The patch of target that this binder covers is mostly strands, with a few loops at its edges. It is a mixed surface: a tryptophan and several aliphatic side chains give it greasy ground, arginines and acids put charge around that, and glycines leave stretches of backbone open to hydrogen bonding. The protein is SsgB, a sporulation-specific cell division protein from Nocardioides, and the binder is an antibody Fv, one heavy and one light variable domain. Everything I say about structure or binding comes out of a computer model; none of it has been measured at the bench.

The target sequence is: MTQQPVPQQPMSQALSQELTLHCLDGRGRSLELAASFGYDPRDPYAVWITFPNPAGDVRWAMSRSTLRRGMTDPAGQGDLQAWPSIDEDGRAVVVLEFHSPDGRLVAQAHTDAVHQFLTRSLALVPAGTESDHLDLDGLVAALLGSAAQ
The starting binder, heavy then light, is: VH: DVQLQESGPSLVKPSQTLSLTCSVTGDSVKRGAWSWIRKFPGNRLEYMGYVDSSGDTNYNPSLKSRISITRDTSKNQYYLDLNSVTTEDTATYYCANLFAGYWGQGTLVTVSA VL: DIVLTQSPATLSVTPGNSVSLSCRASQSVTSALHWYQQKSHESPRLLIKYAFILQSGIPSRFRGRGRGTRFRLSINSVETEDFGMYFCQQSAYLPYTFGGGTKLEIK

Residues are numbered sequentially along each chain, so these are not standard antibody numbers. In the starting model, the heavy chain sits over target Ile86 to Gly90. The light chain covers more ground. Its first CDR loop lies on target Gln81 and Trp83, its second reaches target Leu24, Val106 and Arg104, and its third touches target Pro74. Each step below changes the best design so far, which I call the incumbent.

Step one is light T30N, a substitution in the first light-chain CDR loop. Binding of the binder after T30N is predicted to be better than that of the incumbent, so it is carried forward. Light Thr30 rests on target Gln81 and Trp83. Light Asn30 keeps both, adds target Pro74, and its side chain hydrogen-bonds to the backbone of target Ala75 and Ala82. A plausible reason is that the polar amide can satisfy exposed backbone that threonine leaves alone.

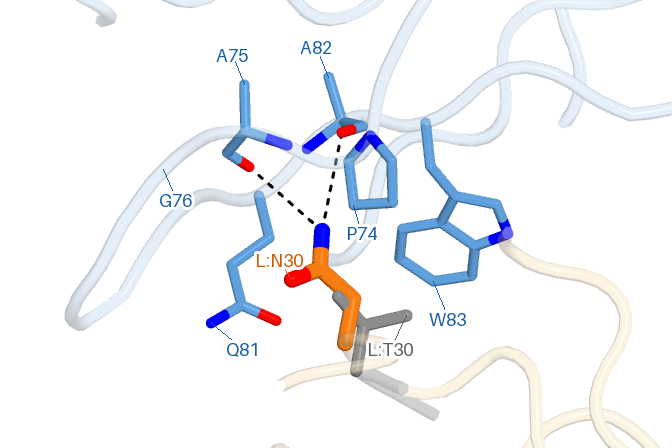
Close-up of light T30N, with the old side chain in gray, the new one in orange and target residues including Pro74, Ala75, Gln81, Ala82 and Trp83 in blue. Only one of the repeated predictions is pictured each time, with dashes for its possible hydrogen bonds; the description keeps to bonds found in a majority of the models.

Step two pairs heavy A33T, in the first heavy-chain CDR loop, with light N30F. Relative to the incumbent, predicted binding deteriorates severely, and the incumbent stays. Light Phe30 still lies against target Pro74, Gln81 and Trp83, but the two hydrogen bonds to target backbone are gone. Heavy Thr33 settles on target Ile86, which heavy Ala33 only grazes. The lost hydrogen bonds may contribute, but with two substitutions made together the model cannot say which one does the damage.

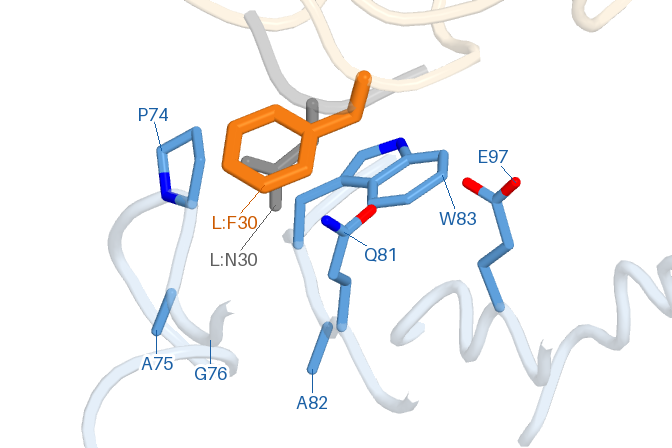
Close-up of light N30F, with target Pro74, Gln81 and Trp83 among the residues drawn.

Step three is heavy R31Y + heavy A100N + light N30M, touching the first and third heavy-chain loops and the first light-chain loop. Following these substitutions, the modelled complex with the target is far less stable, and the incumbent is kept. Before the change, heavy Ala100 sits on target Glu88, heavy Arg31 lies near target Asp89, and light Asn30 holds its backbone hydrogen bonds. Afterwards the model offers no pose worth trusting, so there are no new contacts to read and no way to share out the blame.

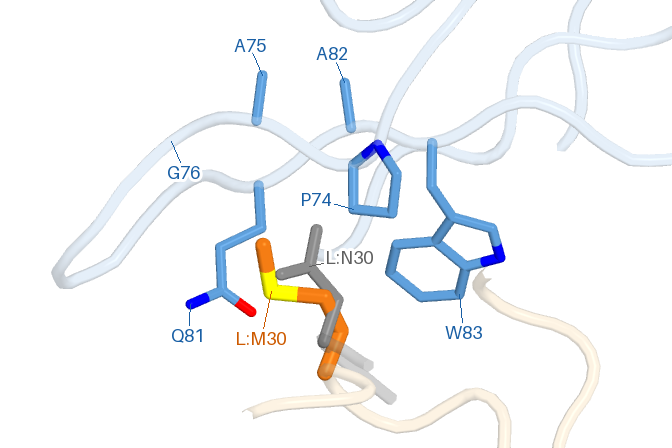
Close-up of light N30M beside target residues that include Pro74, Gln81 and Trp83.

Step four is light A92S + light Y93P, neighbours in the third light-chain CDR loop. Binding of the binder after A92S + Y93P is predicted to be much worse than that of the incumbent, which therefore stands. Light Tyr93 had been lying on target Pro74; light Pro93 finds no lasting partner. Light Ser92 ends up against target Arg27, and heavy Ala100 loses target Glu88. Perhaps the loss of the aromatic ring at light 93 weakens this edge, though the pair is not separated.

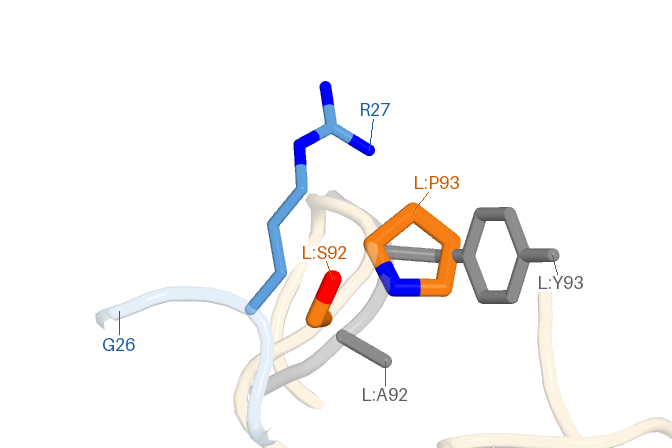
Close-up of light A92S and Y93P, with the old binder laid onto the new pose and target Gly26 and Arg27 drawn.

Step five joins heavy S53P, in the second heavy-chain CDR loop, to light A92L. Relative to the incumbent, predicted binding improves, and both substitutions are carried forward. Heavy Ser53 gives up its side-chain hydrogen bond to the backbone of target Gly90, and heavy Pro53 simply rests on that glycine. Light Leu92 now covers target Pro74 and Trp83, where light Ala92 scarcely reaches Pro74. Light Asn30 loses its backbone hydrogen bonds, yet the design still gains, possibly because the larger greasy side chain at light 92 buries more of the tryptophan and proline.

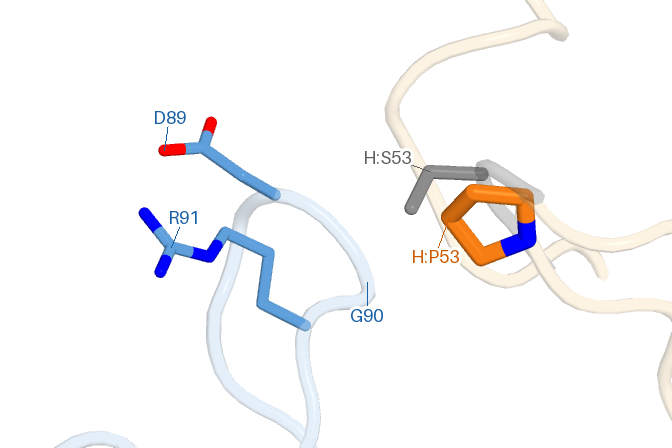
Close-up of heavy S53P beside target Asp89, Gly90 and Arg91.

Step six is light N30F + light I53Y + light Y93R, one substitution in each light-chain CDR loop. Following them, the complex with the target is predicted to be more stable, and all three are carried forward. Light Phe30 spreads over target Pro74, Ala75, Gln81 and Trp83. Light Tyr53 keeps target Leu24 and Asp25, and adds Val106 with a side-chain hydrogen bond to its backbone. Light Arg93 stays on target Pro74 and forms a salt bridge with Asp73. Aromatic surface and opposite charge both plausibly suit this area, but the gain belongs to the trio. Light N30F also appeared in step two, with a different partner and an earlier incumbent, and fared badly there.

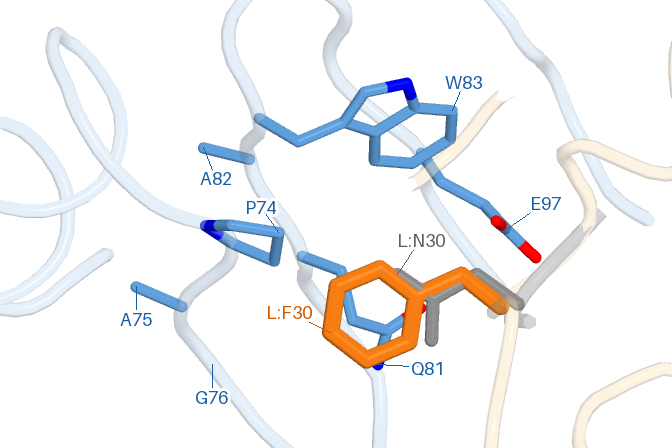
Close-up of light N30F with target residues including Pro74, Ala75, Gln81 and Trp83.

Step seven is light R93K, back in the third light-chain loop. Binding of the binder after R93K is predicted to be roughly on par with that of the incumbent, which is retained. Light Lys93 still lies on target Pro74, but the salt bridge with Asp73 no longer appears. The positive charge remains, and the modelled salt bridge seems to add little by itself.

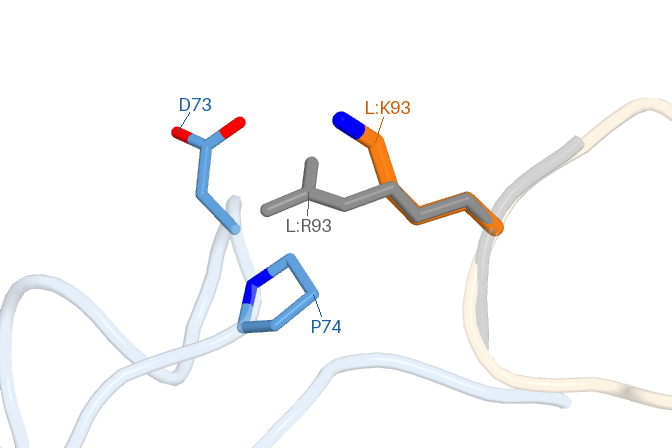
Close-up of light R93K beside target Asp73 and Pro74.

Step eight is heavy P53S, in the second heavy-chain loop. Relative to the incumbent, predicted binding persists about unchanged, and heavy Pro53 stays in the design. Heavy Ser53 rests on target Gly90 just as the proline does, and regains the hydrogen bond to its backbone. That bond therefore looks dispensable here, perhaps because it does no more than replace what both partners get from water.

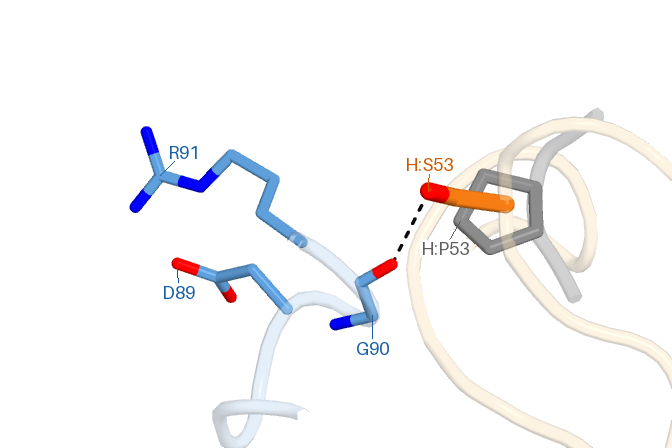
Close-up of heavy P53S beside target Asp89, Gly90 and Arg91.

Step nine is heavy P53S + light F30R + light Y53I. Following these substitutions, the modelled complex with the target is less stable, and the incumbent remains. Light Arg30 covers the same target residues as light Phe30 and even adds hydrogen bonds to Gln81 and the backbone of Gly76. Light Ile53, however, keeps only target Leu24, losing Asp25, Val106 and the tyrosine's hydrogen bond. Since heavy P53S alone is neutral, suspicion falls on the two light-chain changes, and the lost tyrosine contacts are one likely reason.

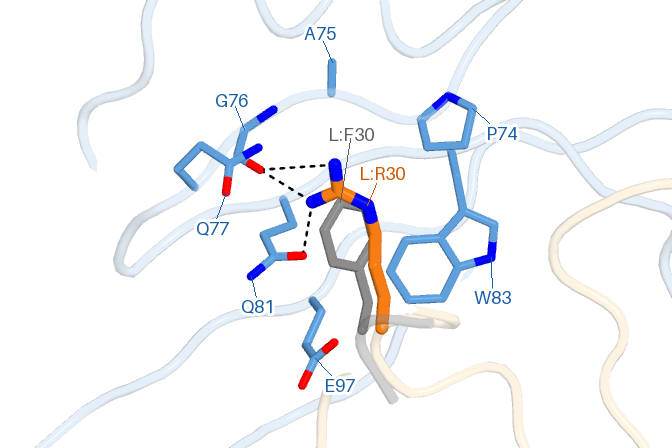
Close-up of light F30R with target residues including Pro74, Gly76, Gln81 and Trp83.

Step ten is heavy P53N + heavy N97R + light A32I, in the second and third heavy-chain loops and the first light-chain loop. Binding of the binder after this trio is predicted to be far worse than that of the incumbent, which is kept. In the incumbent, heavy Pro53 rests on target Gly90, light Ala32 fits against Trp83, and heavy Asn97 only skims Glu88. The altered design yields no dependable pose, so the contacts explain nothing and no single substitution can be singled out.

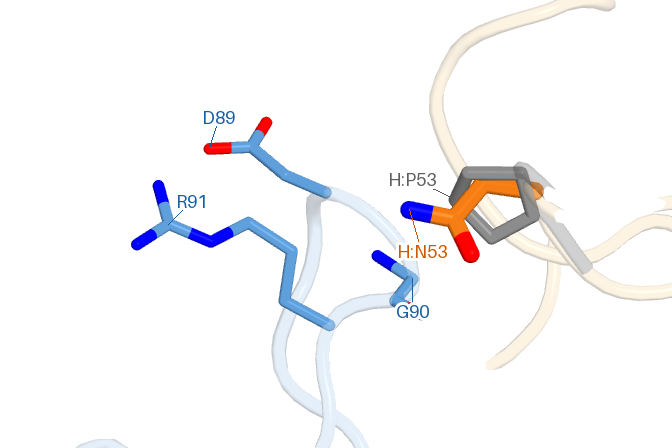
Close-up of heavy P53N beside target Asp89, Gly90 and Arg91.

Step eleven is light F30T, by itself. Relative to the incumbent, predicted binding deteriorates severely, and light Phe30 stays. Light Thr30 touches only target Trp83, giving up Pro74, Ala75 and Gln81, and light Phe52 lets go of Val106. With nothing else changed, this loss does belong to position 30. The likely reason is size: threonine is too small to cover what the phenyl ring covers.

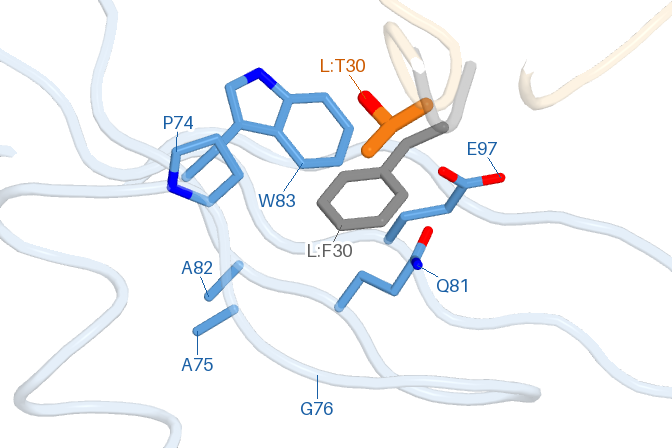
Close-up of light F30T with target residues including Pro74, Ala75, Gln81 and Trp83.

Step twelve is heavy P53L + light L54Y + light Q55F, in the second CDR loop of each chain. Following these substitutions, the complex with the target is predicted to be about equally stable, and the incumbent is retained. Heavy Leu53 lies on target Gly90 and Arg91. Light Tyr54 moves onto target Arg27, while the backbone hydrogen bond between light 54 and target Gly28 disappears. Light Phe55 makes no lasting contact, and light Lys49 loses its salt bridge with target Glu88. Gains and losses may roughly cancel, though the contacts alone cannot prove it.

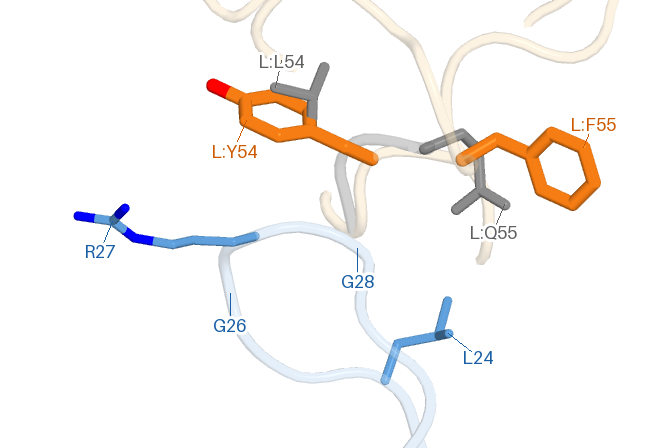
Close-up of light L54Y and Q55F beside target Leu24, Gly26, Arg27 and Gly28.

Step thirteen is heavy Y50V + light F52Q, again in the second loop of each chain. Binding of the binder after Y50V + F52Q is predicted to be far worse than that of the incumbent, which stands. Light Phe52 lies across target Arg104 and Val106. Light Gln52 gains a hydrogen bond to Arg104 but drops Val106. Heavy Tyr50 only brushes target Ile86, and heavy Val50 loses even that. A polar amide is probably a poor match for the valine, but the two substitutions are not tested apart.

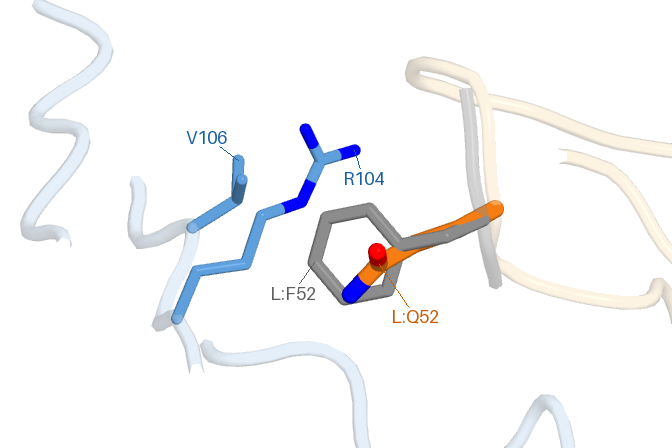
Close-up of light F52Q beside target Arg104 and Val106.

Step fourteen is heavy F99Q + light F52G + light L92G, spread over the third heavy-chain loop and the second and third light-chain loops. Relative to the incumbent, predicted binding deteriorates severely, and none of the three is kept. Heavy Gln99 still meets target Ile86 and also touches Asp87 and Glu88. Light Gly52 barely reaches Arg104, and light Gly92 barely reaches Pro74 and Trp83. Glycine has no side chain to bury, which may account for much of the loss, though the share of each change is unknown.

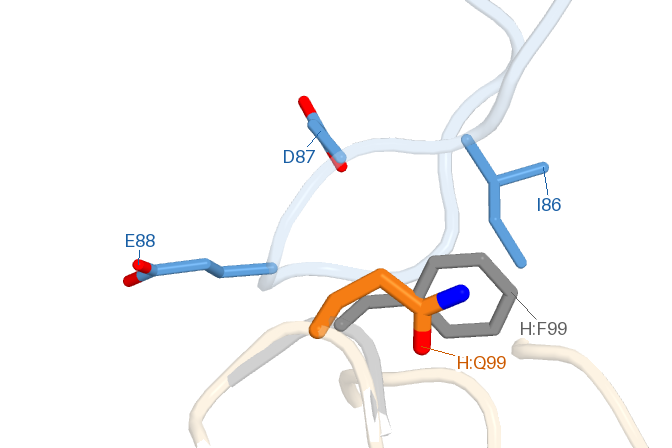
Close-up of heavy F99Q beside target Ile86, Asp87 and Glu88.

Step fifteen is light F30Q + light S56D, in the first and second light-chain loops. Following F30Q + S56D, the modelled complex with the target is far less stable, and the incumbent is kept. Light Gln30 holds target Gln81 and Trp83 but loses Pro74 and Ala75. Light Ser56 had shared a backbone hydrogen bond with target Arg27, and light Asp56 keeps no steady contact. The smaller greasy surface at light 30 probably hurts, but the change at light 56 may matter too.

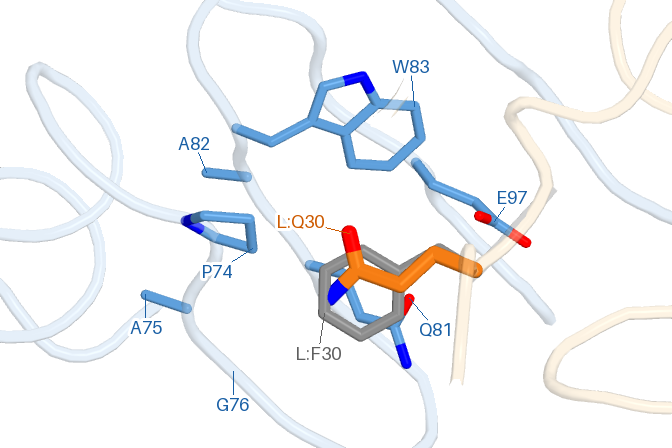
Close-up of light F30Q with target residues including Pro74, Ala75, Gln81 and Trp83.

That closes the series, and the best design is the incumbent from step six. It carries heavy S53P with light T30F, I53Y, A92L and Y93R, and is predicted to bind far better than the starting binder.

The best design, heavy then light, is: VH: DVQLQESGPSLVKPSQTLSLTCSVTGDSVKRGAWSWIRKFPGNRLEYMGYVDPSGDTNYNPSLKSRISITRDTSKNQYYLDLNSVTTEDTATYYCANLFAGYWGQGTLVTVSA VL: DIVLTQSPATLSVTPGNSVSLSCRASQSVFSALHWYQQKSHESPRLLIKYAFYLQSGIPSRFRGRGRGTRFRLSINSVETEDFGMYFCQQSLRLPYTFGGGTKLEIK

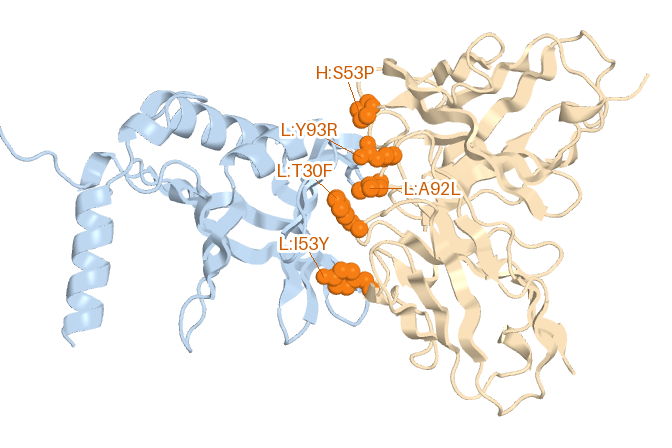
The whole final complex, with the target in pale blue, the binder in pale orange and the side chains that differ from the start shown as orange spheres.

So what does this target want from a binder? The predictions favor a light chain that does most of the gripping, centred on target Trp83 and Pro74. At light 30 they favor a broad aromatic. Phenylalanine does well in the final setting, and cutting it to threonine alone is very costly. Arginine and glutamine there also appear in losing designs, each with other changes. Asparagine helps early on, so the best choice depends on the rest of the loop set.

Light 92 appears to want a medium-sized greasy side chain such as leucine over the same proline and tryptophan; glycine there belongs to a badly losing trio. Light 93 takes arginine or lysine about equally well near target Asp73, while proline appears only in a losing pair. In the second light-chain loop, tyrosine at 53 and phenylalanine at 52 look like good partners for target Val106, with Leu24 also under the tyrosine and Arg104 under the phenylalanine. That evidence comes only from combined changes, so hold it more loosely.

On the heavy chain, position 53 is forgiving: proline and serine come out about the same, and leucine is tolerated in a neutral trio. Heavy Phe99 on target Ile86 and heavy Ala100 on Glu88 are sensible to keep, though neither is tested alone. What the predictions advise against is trimming the greasy light-chain contacts, or counting on a new hydrogen bond to pay for lost surface. Where several substitutions fall together, test them singly before blaming any one of them.